Student: The target is cochaperone protein, variant 2, from Salvia divinorum.

Target sequence: MASSDLERKAKEAFIDDHFELAVDLYTEAIALSPTAAELFADRAQANIKLRSFTGVYWLGPAVVNKAVADANKAIELDHSMSKAYLRKGQGRRTPTQMTHRKSRE

Starting minibinder: SEARRDRRAAKVIALYFLKEEIEAHPQFPGLIGQTEDLIDQLEGLVDDPGVSDAEVERAHHDGVADISRKMRAISARAAA

In silico complex, binder last:
Amino acid sequence: MASSDLERKAKEAFIDDHFELAVDLYTEAIALSPTAAELFADRAQANIKLRSFTGVYWLGPAVVNKAVADANKAIELDHSMSKAYLRKGQGRRTPTQMTHRKSRE
Amino acid sequence: SEARRDRRAAKVIALYFLKEEIEAHPQFPGLIGQTEDLIDQLEGLVDDPGVSDAEVERAHHDGVADISRKMRAISARAAA
């Protein structure tokens, strides 16, 4: 199965609130395309969603740092991603570049 | 350095994900502002060479831990 097929299925799982499946599919897609920056960013968000789904009060430093590691890898692979994500810091704007929410909202 | 900026930016990005989750849960409206303050603090440090990486890591860790502690305290009162 191609990495793009796995990515599509991971996004479908994320939309359906199947966050453990989404994380697994993103991980498999990363194994096939380890330089695709967006897969790491998507996995970071999916891991936050997974833990929040079981209880938002469990979102502590350990879970947040897991997302930091994937976000760092994404930026390392594509430095322009930090500019897209940091729009809020340049003017307190809502981060519209984090696109997973748009398909559920 | 570019690597230093990337590490600090990654911390900020993860805080945006955290804020999004707090916003999605109506029992924590008082924590949105605190999370925004932490984001503003860390974002101001992304390109600041006068602050060590250890200090940035400490600010990030302590800020997240405090927010998490408050979420747990609020949740414990609601469950009682």
């Amino acid at each position: 199965m191609a990495s793009s097929d796995l990515e599509r299925k991971a996004k479908e799982a994320f939309i359906d609130d199947h966050f453990e499946l989404a994380v697994d599919l993103y991980t498999e897609a990363i194994a096939l395309s380890p330089t695709a920056a967006e897969l790491f960013a998507d996995r970071a968000q999916a891991n936050i969603k997974l833990r929040s789904f079981t209880g938002v009060y469990w979102l502590g430093p350990a879970v947040v740092n897991k997302a930091v590691a994937d976000a760092n890898k994404a930026i390392e692979l594509d430095h322009s991603m930090s500019k897209a994500y940091l729009r809020k810091g340049q003017g307190r704007r809502t981060p519209t570049q984090m696109t997973h929410r748009k398909s559920r909202e | 350095s570019e690597a230093r900026r990337d590490r600090r930016a990654a911390k900020v990005i993860a805080l945006y994900f955290l804020k999004e989750e707090i916003e999605a849960h109506p029992q924590f409206p008082g924590l949105i502002g605190q999370t925004e303050d932490l984001i503003d603090q860390l974002e101001g440090l992304v390109d600041d060479p006068g602050v060590s990486d250890a200090e940035v890591e400490r600010a990030h860790h302590d800020g997240v831990a405090d927010i998490s502690r408050k979420m747990r305290a609020i949740s414990a009162r609601a469950a009682a």

Tutor: All the structures and binding outcomes we discuss are computed, and none is measured.

Student: The first round is Y16Q, in the binder's first helix. Y16 rests on target P95 and hydrogen-bonds to the G89 backbone. What happens?

Tutor: The swap is predicted to be beneficial and is kept. Q16 bonds to the backbone of target Y85 instead. A flexible side chain may fit here more easily than a rigid ring.

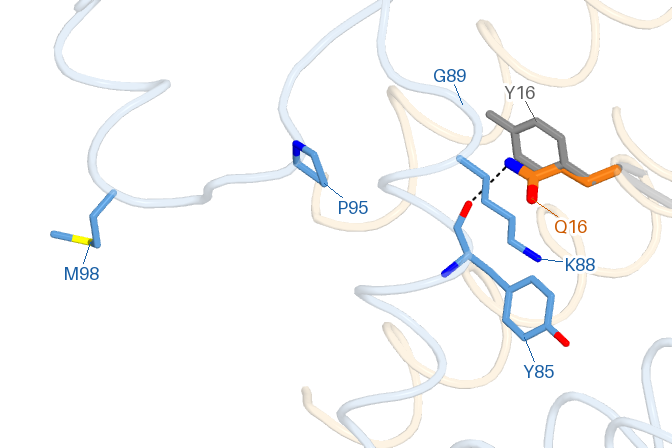
Y16Q near target Y85, G89 and P95, with the old side chain gray, the new one orange and target residues blue. In every panel, a dashed line is a polar contact in that particular model; the discussion ignores those that don't recur across predictions.

Student: What about D6Y+E36Y? D6 touches target I75 and bonds to H79, while E36, in the second helix, grazes target R92.

Tutor: The calculation strongly disfavors the pair. Y6 retains both partners and Y36 lies against target R92 and R93, but binder E2 loses target H79 and Q16 loses its backbone bond. The added bulk may unsettle other contacts.

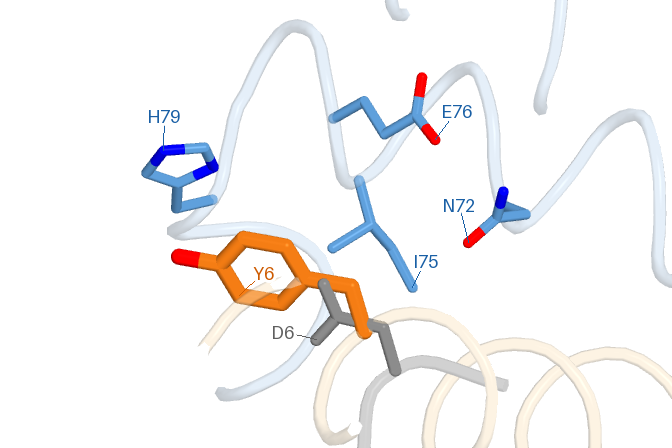
D6Y beside target I75 and H79.

Student: And A9L+I13M? A9 only brushes target I75 and S82, while I13 sits against A71, I75 and Y85.

Tutor: This is predicted to be highly deleterious, leaving no reliable binding pose. These residues lie a helical turn apart, so lengthening both may crowd one patch.

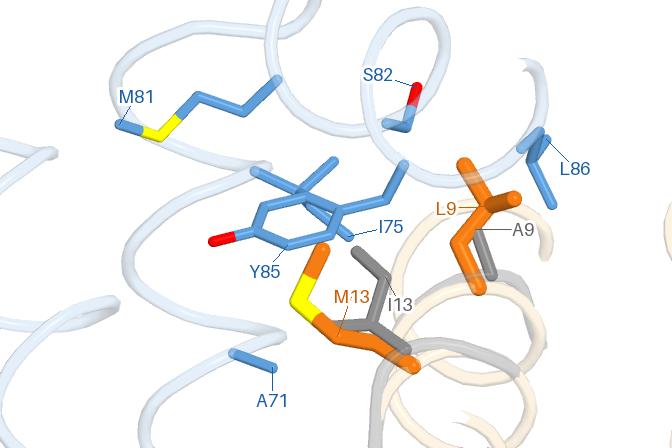
A9L+I13M laid onto the earlier pose, near target A71, I75, S82 and Y85.

Student: A9V+E43Q puts a smaller addition at that same alanine and neutralizes E43, which touches target L86 from the second helix.

Tutor: It is heavily disfavored, again without a trustworthy pose. Nothing shows which swap is responsible.

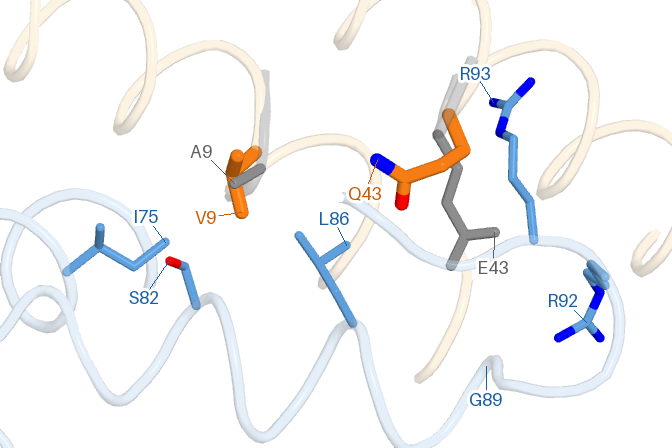
A9V+E43Q laid onto the earlier pose, near target I75, S82, L86 and R93.

Student: How does E2P+L18F fare? E2, near the binder's N-terminus, bonds to target H79, and L18 contacts target L59.

Tutor: The predicted effect is severely deleterious. The model cannot place the binder with confidence, so no contacts are available to explain it.

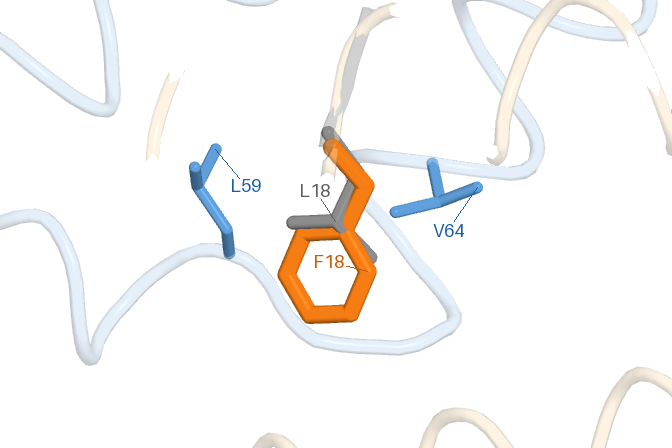
L18F laid onto the earlier pose, near target L59 and V64.

Student: Q16M+H25R changes the glutamine bonded to target Y85 and a loop histidine resting on target V56.

Tutor: Together they are predicted to be neutral, and are not kept. M16 leans on target L86 and G89, while R25 bonds to target S52 through its side chain and backbone. The new contacts may simply offset the old.

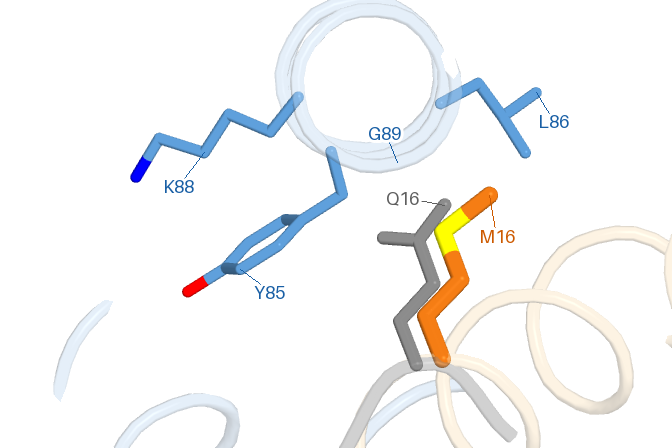
Q16M near target Y85, L86 and G89.

Student: What of E2D+D6I? Both original residues bond to target H79, and D6 also touches I75.

Tutor: The calculation disfavors it. I6 spreads over target N72, I75, E76 and H79, but the shorter D2 finds no stable partner. The extra packing apparently fails to repay what the pair gives up.

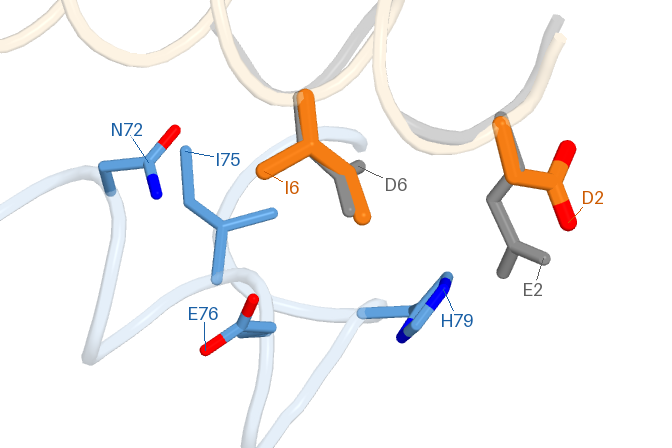
E2D+D6I near target N72, I75, E76 and H79.

Student: Next is L18F+H25K, at the residues touching target L59 and V56, respectively.

Tutor: This is predicted to be beneficial, and both swaps join Y16Q in the best design so far. F18 covers target V64 as well as L59. K25 keeps V56 and bonds to the side chain and backbone of target S52. Binder S68 gains a bond to the target's L59 backbone, although binder E21 and M71 lose some packing. The ring plausibly fills a hydrophobic patch while lysine supplies both a greasy stem and a polar tip, but their shares cannot be separated.

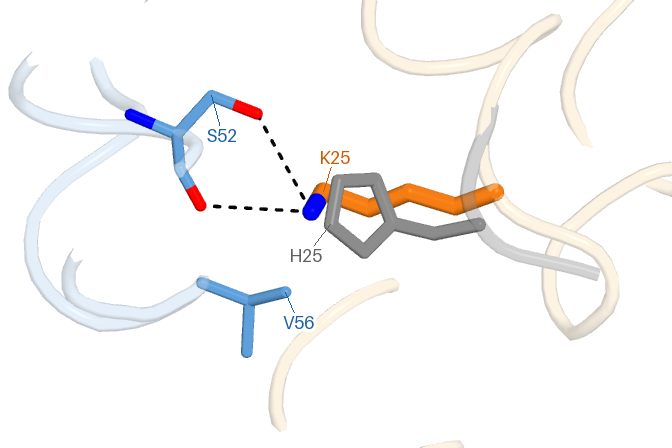
H25K beside target S52 and V56.

Student: Then S68D alone, in the third helix, where serine now bonds to the target's L59 backbone?

Tutor: It is strongly disfavored. D68 only skims target W58, L59 and G60, and binder K25 and F28 both lose target V56. Aspartate cannot donate a hydrogen bond as serine can, and its charge probably suits this nonpolar loop poorly.

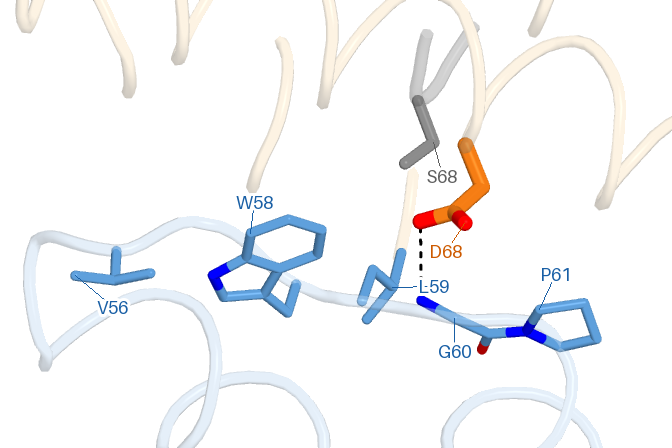
S68D near target W58, L59 and G60.

Student: Consider A9W+F17N. A9 lightly touches target I75, S82 and L86, while F17 lies against A44, Q45, I48 and Y85.

Tutor: The prediction is sharply deleterious, with no dependable pose. Tryptophan may be too large, and asparagine would leave a mostly hydrophobic surface poorly covered. Either could suffice.

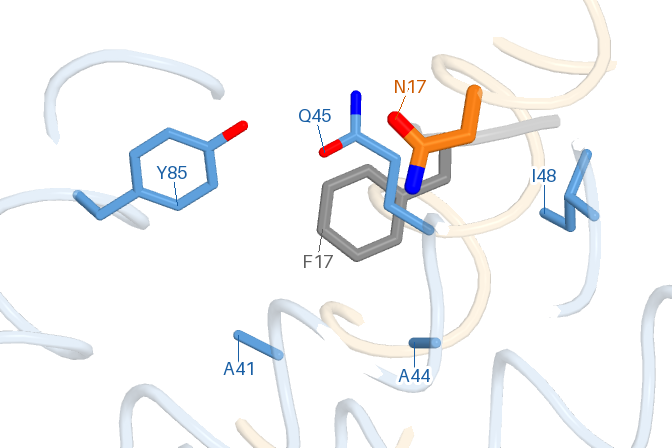
F17N laid onto the earlier pose, near target A44, Q45, I48 and Y85.

Student: And D6P+A9V? D6 still contacts target I75 and H79, and A9 has just those light contacts.

Tutor: The calculation favors this pair, and both swaps are carried forward. V9 settles against target I75, S82 and L86, P6 keeps I75, and the backbone of binder R7 bonds to target N72. Binder positions 2 and 6 both let go of H79, so those bonds appear dispensable. Valine probably fills a small gap, and proline is often tolerated near a helix's start. A9V's earlier result evidently depends on its partner swap or the surrounding design.

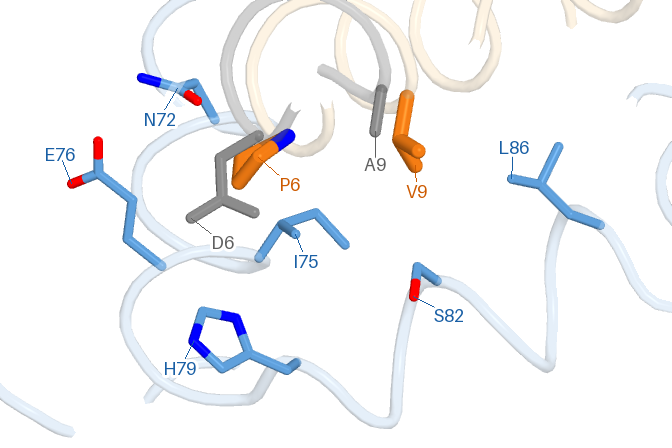
D6P+A9V near target N72, I75, S82 and L86.

Student: In the second helix, D40 forms a salt bridge with target R93, and E43 grazes Y85, L86 and R93. What does D40E+E43L do?

Tutor: It is predicted to be very deleterious. The binder shifts, E40 has no lasting contact, and L43 only brushes target G89. The R7 backbone bond and K25's packing on target V56 also go. Retaining a charge seems insufficient to preserve the salt bridge, though the leucine may be what disturbs it.

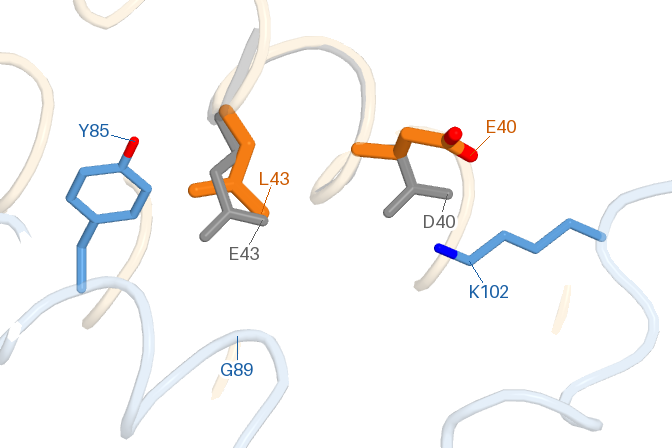
D40E+E43L near target Y85, G89 and K102, with the old binder laid onto the new pose.

Student: P6N+M71Q replaces the proline on target I75 and a third-helix methionine on target L59.

Tutor: That is strongly disfavored. N6 still touches I75, Q71 meets target W58 and bonds to the L59 backbone, and binder E2 regains H79. However, binder K25 and F28 lose target V56, and K25 loses a bond to S52. Weakening that loop's hold may outweigh the gains.

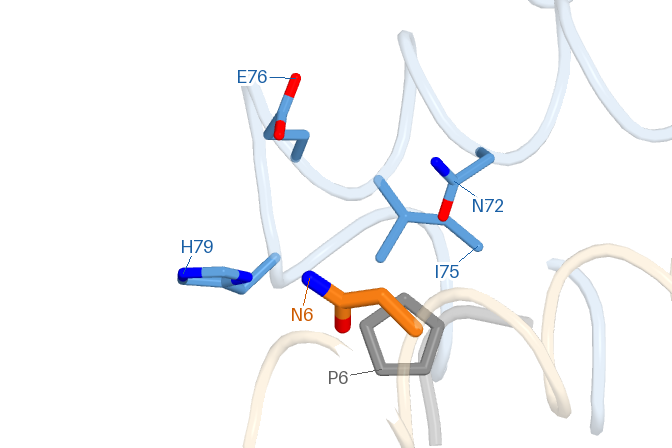
P6N near target N72, I75 and H79.

Student: What about A10D+F17V? A10 nestles against target V68, A71 and N72, and F17 covers A44, Q45 and I48.

Tutor: It is predicted to be highly deleterious, and no credible pose emerges. Aspartate would put a charge in a tight spot, while valine probably lacks the ring's reach.

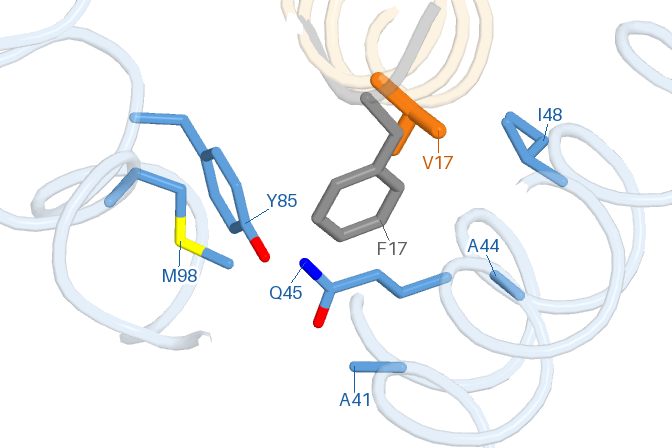
F17V laid onto the earlier pose, near target A44, Q45 and I48.

Student: In R5Y+F28D, R5 bonds to target S82, and the loop residue F28 rests on target V56.

Tutor: The calculation heavily disfavors it. Neither replacement holds a contact, and the binder moves, losing the R7 backbone bond and M71's contact with target L59. Removing supports at both ends of the interface probably explains the movement.

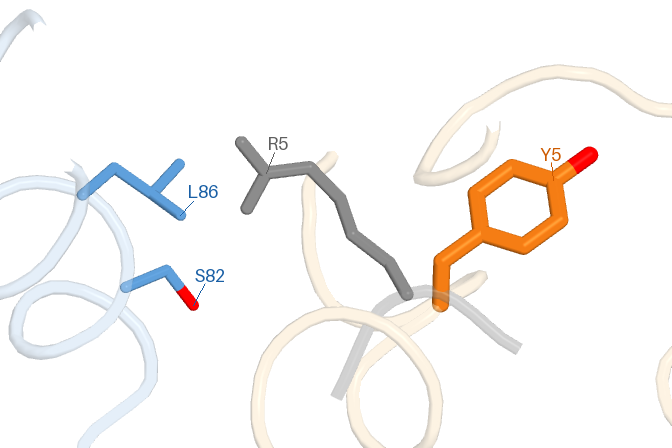
R5Y near target S82 and L86.

Student: And V9L+I13M? V9 touches target I75, S82 and L86, and I13 touches A71, I75 and Y85.

Tutor: The predicted effect is strongly deleterious. M13 reaches further, to target A41 and M81, but L9 and P6 lose target I75, F17 loses I48, and the R7 backbone bond disappears. As with A9L+I13M, longer side chains may prop the helix away from the target.

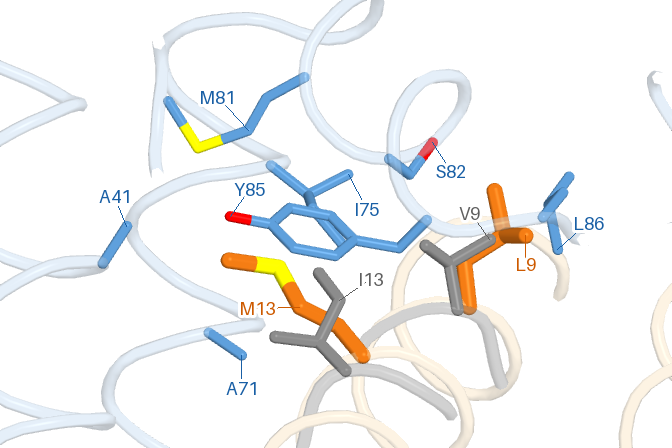
V9L+I13M near target A41, I75, M81 and L86.

Student: I39W+A65E changes I39, which has no stable contact from the second helix, and A65, which grazes target P61 from the third.

Tutor: It is disfavored. W39 lies on target L86, G89 and Q90, and E65 on P61, while binder P6 loses target I75. With so much added packing, the contacts do not clearly explain the decline.

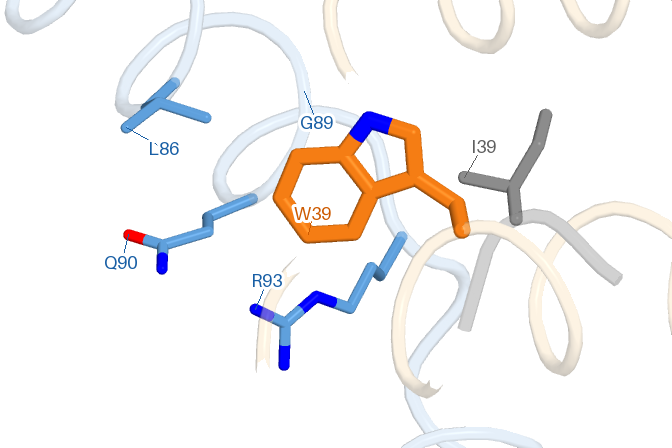
I39W near target L86, G89 and Q90.

Student: What does R5M do by itself, replacing the arginine bonded to target S82?

Tutor: It is predicted to be highly deleterious. M5 finds no steady partner and the pose shifts, although binder E43 gains a salt bridge with target R93. This lone swap suggests that arginine's polar tip helps position the helix, which also fits R5Y.

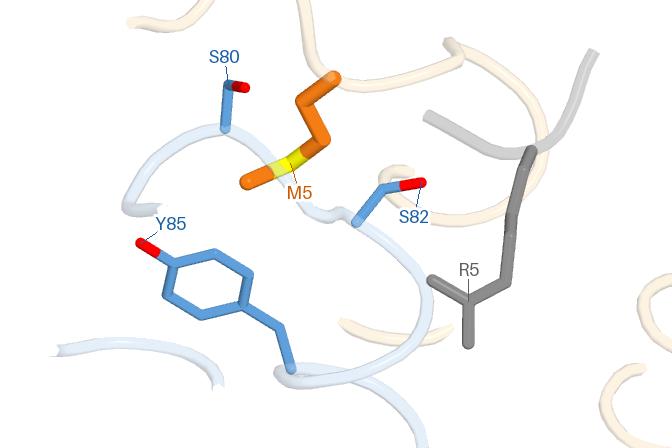
R5M near target S80, S82 and Y85, with the old binder laid onto the new pose.

Student: And R7M+E43D? R7 bonds to target N72 through its backbone, and E43 lightly touches target Y85, L86 and R93.

Tutor: The pair is strongly disfavored. M7 keeps the bond and adds packing on N72, D43 only brushes L86, and binder P6 loses target I75. Such small changes hardly account for so large a drop.

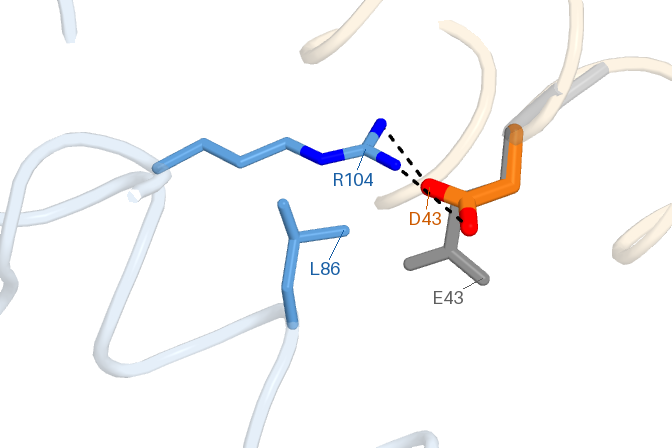
E43D near target L86 and R104, with the old binder laid onto the new pose.

Student: Which design comes out best overall?

Tutor: The one carrying D6P+A9V+Y16Q+L18F+H25K, which the calculation favors far above the start, with a confidently predicted interface.

Its sequence: SEARRPRRVAKVIALQFFKEEIEAKPQFPGLIGQTEDLIDQLEGLVDDPGVSDAEVERAHHDGVADISRKMRAISARAAA

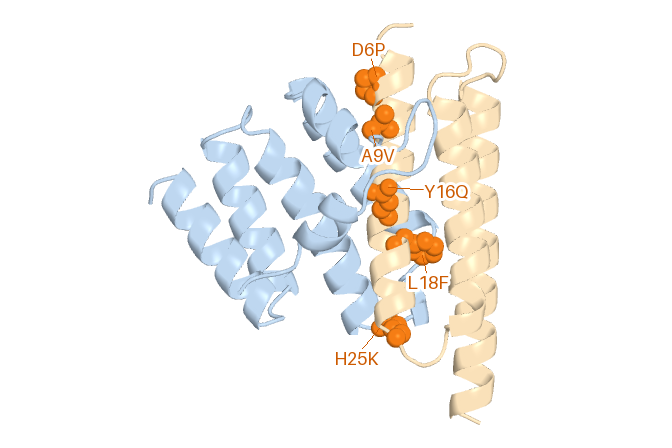
The whole final complex, with the target pale blue, the binder pale orange and side chains that differ from the start as orange spheres.

Student: So what does this target want from a binder?

Tutor: The predictions favor a closely fitted, nonpolar face on the first helix. That means compact V9 and I13 around target I75, small A10 and A14 by target V68, and aromatic F17 and F18 on target I48 and L59. Beyond that helix, binder K25 and F28 cover target V56, and M71 meets target L59.

The favored design adds precisely placed polar groups: binder R5 to target S82, E21 to K49 and S52, K25 to S52, D40 to R93, and S68 to the L59 backbone. Single swaps support R5 and S68, along with glutamine over tyrosine at 16, while the other evidence comes from pairs or modelled contacts.

The predictions argue against aspartate at binder position 68, losing arginine at 5, lengthening 9 and 13 together, and probably shrinking F17 or changing E43. Extra contacts are seldom favored when existing ones are lost along the way.